# An Antibody on the Helical Face of FliJ

## The starting complex

The target was the flagellar export protein FliJ from Cryobacterium; the sequence shown may be one domain of it. The binder was an antibody Fv, a heavy chain (H:) paired with a light chain (L:). Residues are numbered sequentially along each chain. No binding was measured: the structures and the effects described here all came from computation.

Target sequence (FliJ): MDPRLERLVAERASLAAESERLAALLAAERSGRALRAISLAYGTGCKDDFERERQCRADEEQMKQVRSLTRALDRQYHHLTTSARAARESG

Starting binder, VH and VL: VH: EVQLVESGGGLVQPGGSLRLSCAASGFDIELYQIHWVRKAPGKGLEWVARILAANGSTRYADSVKGRFTISADTSKNTAYLQMNSLRAEDTAVYYCSRQHSRISSGLGYWGQGTLVTVSS VL: DIQMTQSPSSLSASVGDRVTITCRASQDIGSELAWYQEKPGKAPKLLIYSADTLQSGVPSRFSGSRSGTDFTLTISSLQPEDFATYYCQQYRYNVWTFGQGTKVEIK

Predicted starting complex, target first:
């Protein structure tokens, strides 16, 4: 296998593992999110409510980044496989 | 080998503008966050901004928000920091840096820095 | 915003001493904390990430630890080349924050 393709496969697997980790964190962090939102809206929220919401938003942004990187790696993988096919057919 | 080379620093008057460049080699800037960090004379390190070119996501420190713009040109493998409405307190050595890994991590790779002096 | 408070701001120590620098986060950042070394005229160097993971090529005399929101950088036997300023930095949230720095001077 092309070493570049091997690297992309390994990096893609790393991002998939990170996506699974973030999904589990977000499931826990989103638990009770509606109640936190109500508490914060009514001024009865505590410091912990603000901190937990900040954590959830940070992990959501990380998940968005992981998904974007995954799409970018998939495009690069497709480009390399298409280019390799074209080179074999021309040669 | 991962390399980051900053350029574009210089002397500028207050209220002026300057654009810094960060030329990257050895990796694809689309796939890593690129950060700007500065060190003012007699002060500590201050994070300034970051971009992830893969999705265009940017973040800024409050001290520069609205005045500085980070961008990237993936075809040139180069990131930029456009600095407008410069103030004396923006005087610093500006470093371009890359995350250690694609997953959230510290800043493992740094350029040599470029000096920006904002003075009358 | 997350504040990172380092202590001490400076210290003097002799070669061979055990040096401890602390950093406190204003809220929970998990283990998403890095330590950097800065020498005059040089770019910062990453020493430790994930609170306790030693970066490749960094001498084993450096170590990091975490207890809640308190983080510690330890140099087990200070060497002459360890004269530098050390910074902690949180990367848990979308706006990254450095501590104020700790200057380590060799007697």

In the starting model, the antibody lay across a mostly helical surface rich in charged and polar residues. CDR-H1 reached the target's A72 to Q76, with H:D28 hydrogen-bonded to Q76 and H:E30 in a salt bridge with R75. In CDR-H2, H:L52 rested against Q65 and L69, H:N55 hydrogen-bonded to S68, and H:R50 and H:R59 both paired with E61. H:R102 in CDR-H3 formed a salt bridge with E11. The light chain covered R54 to E61, and its L:R92 bridged the target's E29 and D59.

## CDR-L1 and CDR-L3

Trial 1 combined the substitutions L:Q27W and L:D28N in CDR-L1. L:Q27 had hydrogen-bonded to R54, while L:D28 had only grazed Q55. Following L:Q27W and L:D28N, the complex with the target was predicted to be more stable, and the pair became the current lead. L:W27 now lay against K47, F50 and E51, and the backbone of L:N28 hydrogen-bonded to E51. Neutral asparagine probably sat more easily than aspartate beside acidic E51, though the pair's effects were not separated.

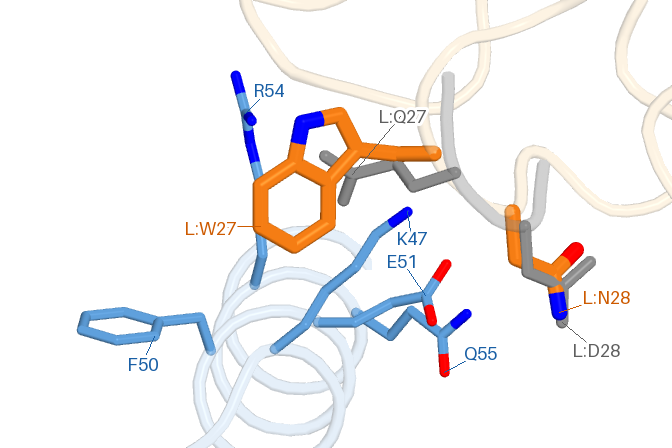
L:Q27W and L:D28N near target residues K47, F50, E51, R54 and Q55, with old side chains in gray, new ones in orange and the target in blue. Here and below, any dashes link polar atoms that lie close in one sampled model; the discussion ignores those that don't recur across predictions.

Trial 2 made the substitution L:R92F in CDR-L3, where the arginine held its salt bridges with E29 and D59. Once L:R92F was introduced, the modelled interaction between binder and target weakened greatly, and the current lead stood. The new side chain had no dependable position, so its contacts cannot be described. The likely problem was that phenylalanine offers no charge to the two acids.

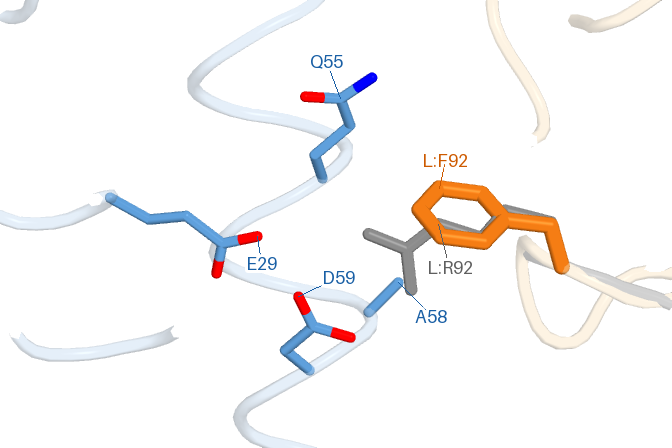
L:R92F laid onto the earlier design's pose, with target residues E29, Q55, A58 and D59.

## CDR-H1 and its light-chain partners

Trial 3 paired H:L31F with L:N28L. In the current lead, H:L31 nestled against A72, L73 and Q76, and L:N28 met E51. The double variant was predicted to be a far weaker binder than the current lead, which was kept. H:F31 retained A72 and Q76 but not L73, L:L28 made a backbone hydrogen bond to Q55 instead of E51, and H:D28 lost its bond to Q76. These modest shifts do not fully explain so large a drop.

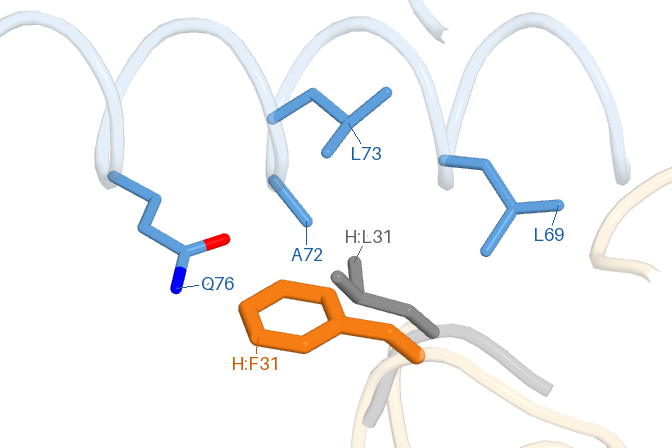
H:L31F beside target residues L69, A72, L73 and Q76.

Trial 4 joined H:Y32N to L:R92E. H:Y32 had made slight contact with E11, and L:R92 still bridged E29 and D59. The computed affinity flag for this pair pointed sharply down, and the lead was unchanged. H:N32 came only lightly against L69, while L:E92 formed a salt bridge with R54. That new bridge did not rescue the pair, perhaps because the reversed charge now faced E29 and D59.

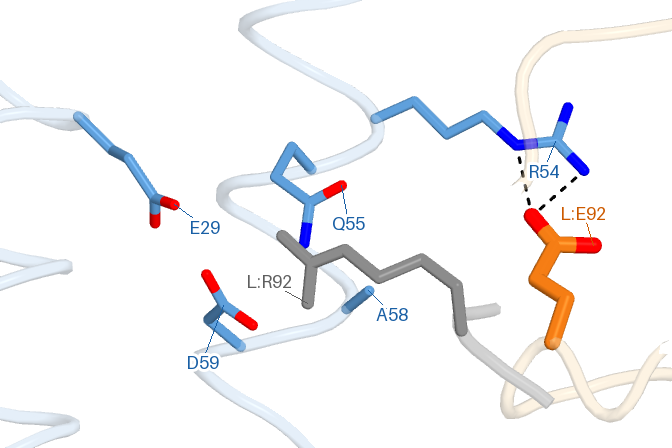
L:R92E among target residues E29, R54, Q55, A58 and D59.

Trial 5 introduced H:D28R and H:S104T. H:D28 hydrogen-bonded to Q76, and H:S104, in CDR-H3, lay loosely near Q62. Following these substitutions, the complex was predicted to be far less stable, so the current lead remained. Neither new side chain was placed reliably. A positive charge at H:28 may have been unwelcome so near R75, but the two changes were not tested apart.

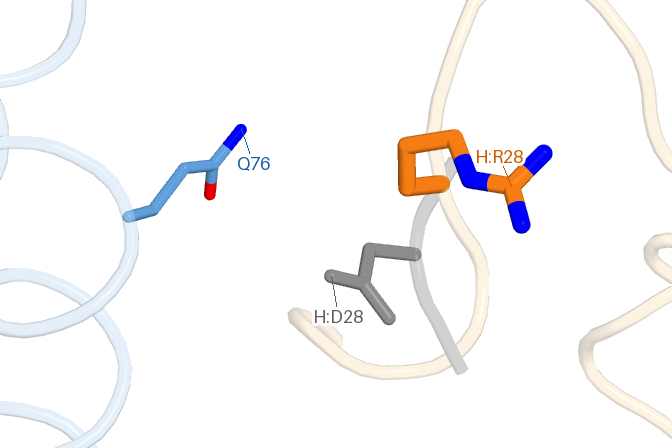
H:D28R near target residue Q76.

## CDR-H2, CDR-H3 and L:92

Trial 6 brought in H:N55I and H:S104L. H:N55 had both touched and hydrogen-bonded to S68, whereas H:S104 had little contact with Q62. Once the two were introduced, the predicted interaction weakened greatly, and the lead was retained. The model settled on no clear placement for either residue. Isoleucine's side chain cannot hydrogen-bond to S68, which may be part of the cause.

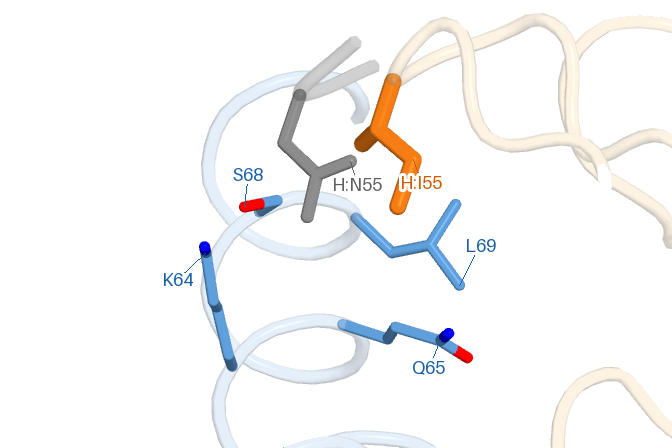
H:N55I near target residues K64, Q65, S68 and L69.

Trial 7 returned to the arginine that bridged E29 and D59, with L:R92N alone. The L:R92N variant was predicted to be a weaker binder than the current lead, which was kept. L:N92 made only faint contact with Q55 and A58, although H:I103 gained contact with L15. Asparagine is polar but uncharged, so losing the salt bridges is the likeliest reason.

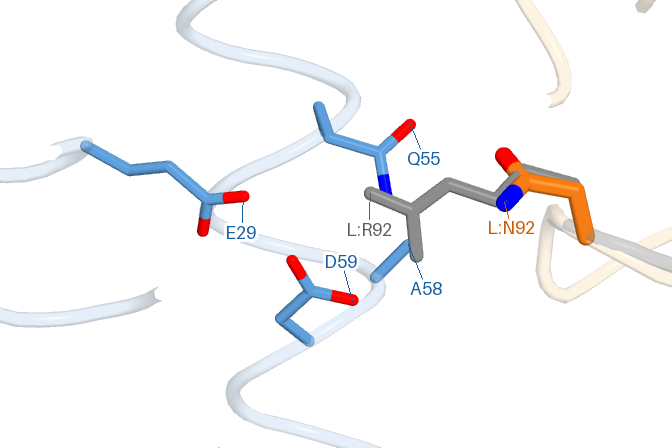
L:R92N facing target residues E29, Q55, A58 and D59.

Trial 8 tested H:R102Q in CDR-H3, where the arginine formed a salt bridge with E11 and lay against L69. The predicted affinity flag for H:R102Q pointed up, and the variant became the current lead. H:Q102 exchanged the salt bridge for a hydrogen bond to E11 and touched both L15 and L69. Nearby, H:Y32 gained a hydrogen bond to E11 and H:E30 one to Q76, while L:R92 lost its bridge to E29 and L:N28 its backbone bond to E51. An uncharged polar side chain probably suited this mix of one acid and two leucines better.

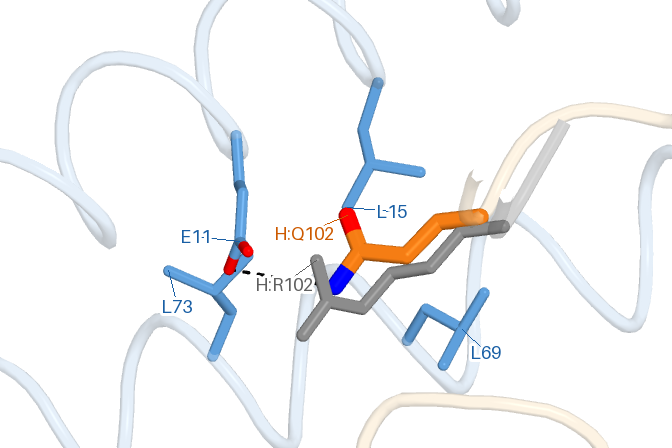
H:R102Q among target residues E11, L15, L69 and L73.

## The H:30 and L:30 positions

Trial 9 made the substitution H:E30M. H:E30 lay against A72, formed a salt bridge with R75 and hydrogen-bonded to Q76. Following H:E30M, the complex was predicted to be about equally stable, and the current lead stayed in place. H:M30 had only light contact with L69 and A72. The contacts do not show what made up for the lost polar bonds.

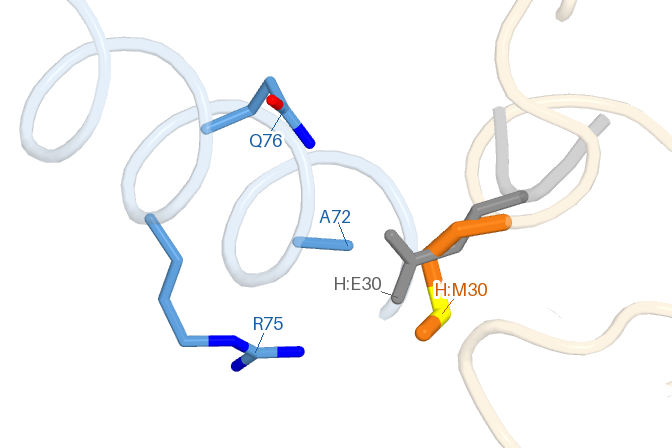
H:E30M beside target residues A72, R75 and Q76.

Trial 10 combined H:R59W with L:G30R. H:R59 had formed a salt bridge with E61, and L:G30 had no steady contact with the target. Once both were introduced, the predicted interaction strengthened, and the pair was carried forward as the current lead. H:W59 moved onto Q65, while L:R30 bridged E29 and D59 and touched T44 and Q55. H:R50 gained a hydrogen bond to Q65, L:E32 one to Q62, and the backbone of L:R92 another to Q62; L:Y93 left R54. The positive charge of L:R30 beside two acids is a plausible source of the gain, but H:R59W was not isolated from it.

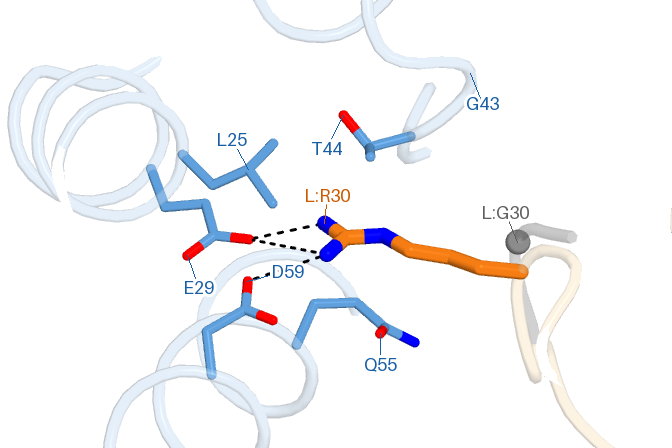
L:G30R near target residues L25, E29, G43, T44, Q55 and D59.

## CDR-H3 and the center of CDR-H2

Trial 11 paired H:S104Y with L:N94R. Both original residues had slight contacts, H:S104 with Q62 and L:N94 with E61 and Q65. The double variant was predicted to be little different from the current lead, which was kept. H:Y104 lay against Q62 and Q65 and hydrogen-bonded to Q65, and L:R94 rested on E61. Why these added contacts brought no predicted gain is unclear.

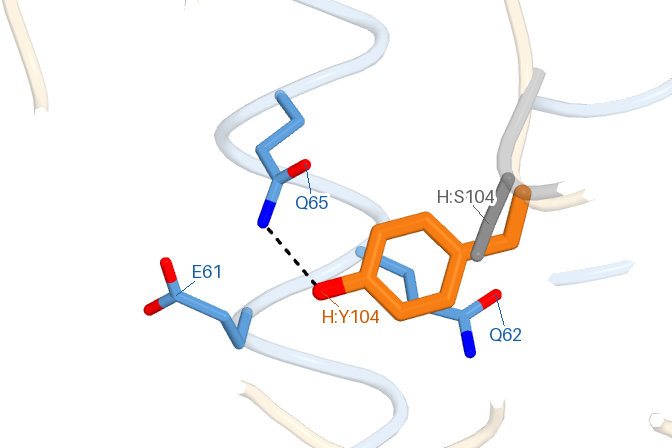
H:S104Y near target residues E61, Q62 and Q65.

Trial 12 placed H:L52Y at the center of CDR-H2, where leucine rested on Q65 and L69. The modelled affinity flag pointed down, and the lead was unchanged. H:Y52 kept both neighbors and hydrogen-bonded to their backbones, but H:R50 and H:W59 lost their contacts with Q65, and H:Q102 exchanged L15 for L69. The bulkier tyrosine may have disturbed its neighbors more than its own bonds repaid.

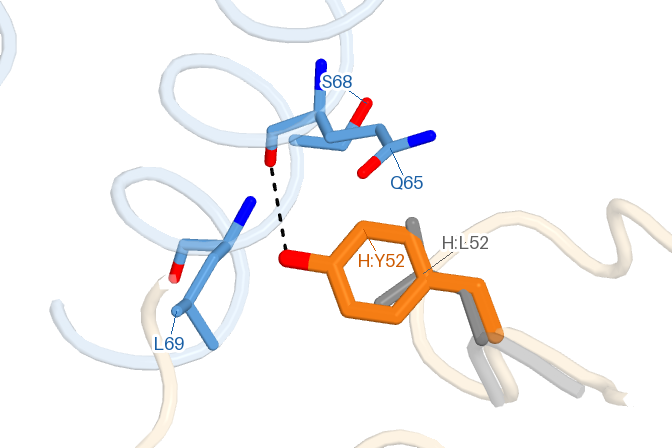
H:L52Y against target residues Q65, S68 and L69.

Trial 13 joined H:L52R to L:R30H. H:L52 made the same contacts with Q65 and L69, and L:R30 bridged E29 and D59. Following the two substitutions, the complex was predicted to be far less stable, and the current lead stood. Neither new residue had a trustworthy placement. A charged side chain against L69 is a likely liability, but the share due to L:R30H is unknown.

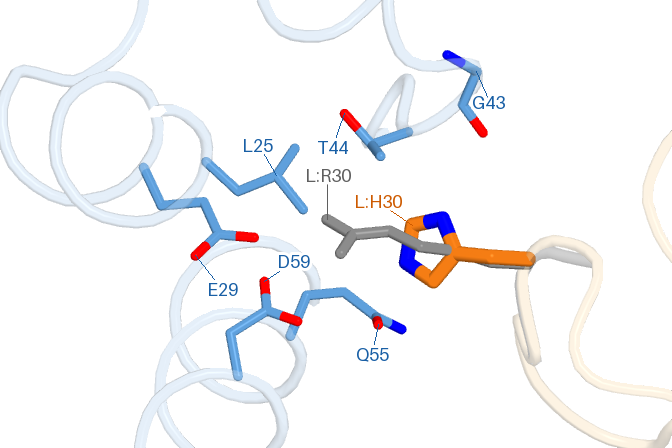
L:R30H laid onto the earlier design's pose, with target residues L25, E29, G43, T44, Q55 and D59.

## The CDR-H1 edge and the tip of CDR-L3

Trial 14 introduced H:L31E and H:A54S. H:L31 touched A72, L73 and Q76, and H:A54 lay on S68 and L69. Once both were introduced, the predicted interaction persisted nearly unaltered, so the lead was kept. H:E31 formed a salt bridge with R7 but came near the like-charged E11, and H:S54 hydrogen-bonded to S68. H:D28 lost its bond to Q76. Gains and losses in polar contacts may simply have offset each other.

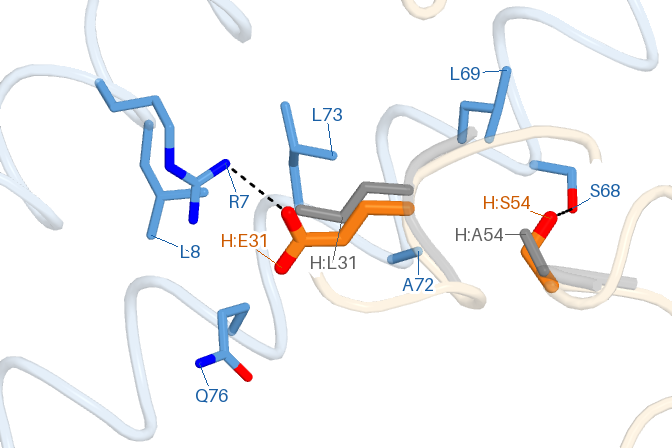
H:L31E and H:A54S with target residues R7, L8, S68, L69, A72, L73 and Q76.

Trial 15 combined L:Y93N and L:N94V. L:Y93 hydrogen-bonded to Q55 and rested on A58, while L:N94 lay lightly near E61 and Q65. The double variant was predicted to bind about as well as the current lead, which remained. L:N93 had no steady contact, L:V94 settled against E61, and L:W27 drew away from F50 and E51. The contacts alone do not explain why these losses cost so little.

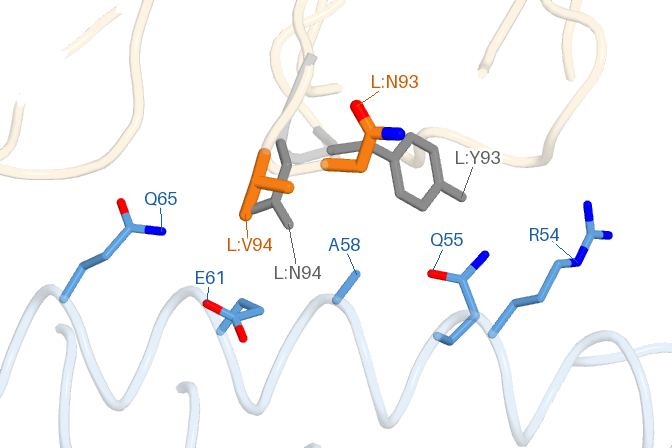
L:Y93N and L:N94V near target residues R54, Q55, A58, E61 and Q65.

## The outer loops

Trial 16 paired H:D28R with H:Q102W. H:D28 hydrogen-bonded to Q76, and H:Q102 lay against E11 and L15. The computed affinity flag pointed down, and the lead held. H:R28 made only slight contact with Q76. H:W102 hydrogen-bonded to E11 and touched L15 and L69, yet H:E30 lost its salt bridge with R75 and H:Y32 its bond to E11. Added positive charge near R75 may have contributed, though the pair does not isolate it.

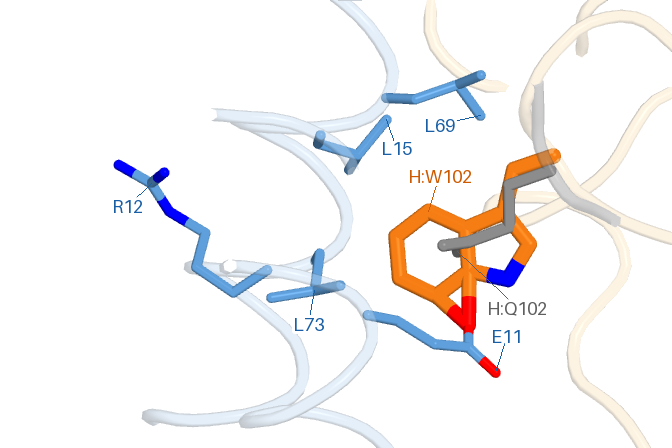
H:Q102W among target residues E11, R12, L15, L69 and L73.

Trial 17 introduced L:W27Q and L:Y93D. L:W27 touched F50, E51 and R54, and L:Y93 met Q55 and A58. Following both substitutions, the complex was predicted to be about equally stable, and the current lead was kept. L:Q27 hydrogen-bonded to R54, while L:D93 had no steady contact. The polar bond to R54 may have partly replaced the tryptophan's broader contact.

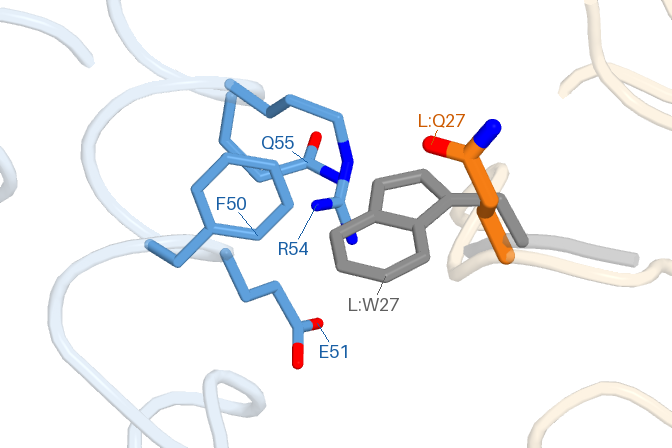
L:W27Q near target residues F50, E51, R54 and Q55.

Trial 18 combined H:D28S with H:S104Y. H:D28 held Q76, and H:S104 had slight contact with Q62. Once the two were introduced, the predicted interaction was essentially unchanged, so the lead was retained. H:S28 also hydrogen-bonded to Q76, and H:Y104 again met Q62 and Q65. Serine, small and polar like aspartate, probably served the same role.

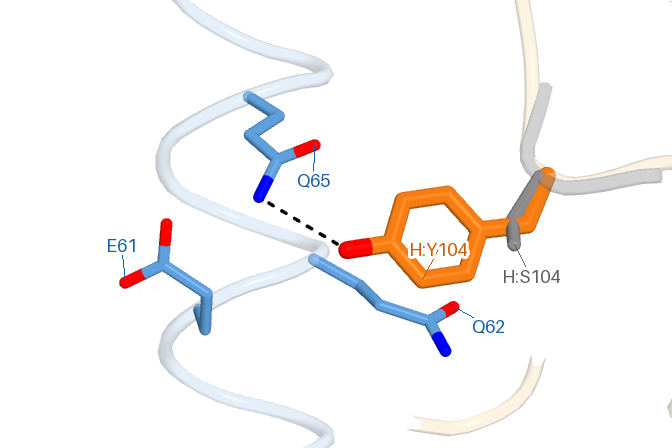
H:S104Y beside target residues E61, Q62 and Q65.

## The final complex

The best design overall was the lead established in trial 10. It carried H:R59W, H:R102Q, L:Q27W, L:D28N and L:G30R, and was predicted to bind far better than the starting antibody.

Final binder, VH and VL: VH: EVQLVESGGGLVQPGGSLRLSCAASGFDIELYQIHWVRKAPGKGLEWVARILAANGSTWYADSVKGRFTISADTSKNTAYLQMNSLRAEDTAVYYCSRQHSQISSGLGYWGQGTLVTVSS VL: DIQMTQSPSSLSASVGDRVTITCRASWNIRSELAWYQEKPGKAPKLLIYSADTLQSGVPSRFSGSRSGTDFTLTISSLQPEDFATYYCQQYRYNVWTFGQGTKVEIK

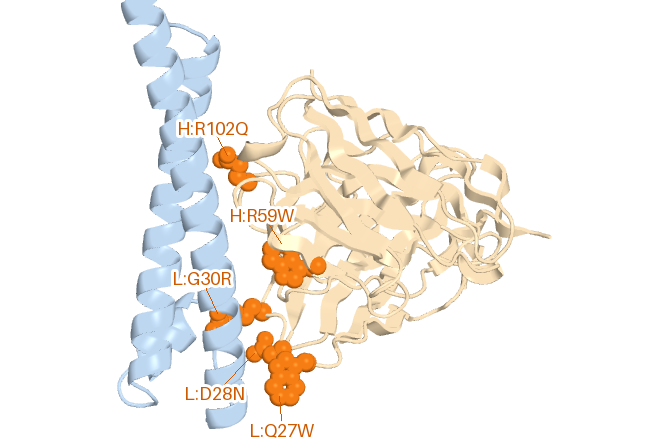
The whole final complex, with the target in pale blue, the binder in pale orange and the side chains that differ from the start as orange spheres.

## What this target wants from a binder

The predictions favor positive charge facing the target's E29 and D59. Arginine at L:92 had the firmest support: phenylalanine and asparagine each lowered predicted binding alone, as did glutamate in a pair. Arginine at L:30 looked useful too, but it was only ever changed alongside another residue.

Against Q65 and L69, the predictions favor leucine at H:52; tyrosine alone was worse, and arginine was far worse in a pair. At H:102, near E11, L15 and L69, they favor uncharged, polar glutamine over arginine, while tryptophan appeared only in a weaker pair. Toward S68 and Q76, they favor small polar residues: asparagine at H:55, and aspartate or serine at H:28. Isoleucine at H:55 and arginine at H:28 are best avoided, though both were tested only in pairs.

Other positions looked more forgiving. Methionine at H:30 was tolerated alone, as were several changes at H:104, L:27, L:93 and L:94 within particular pairs. More contacts did not reliably mean stronger predicted binding, so a new side chain should be judged also by what it does to its neighbors.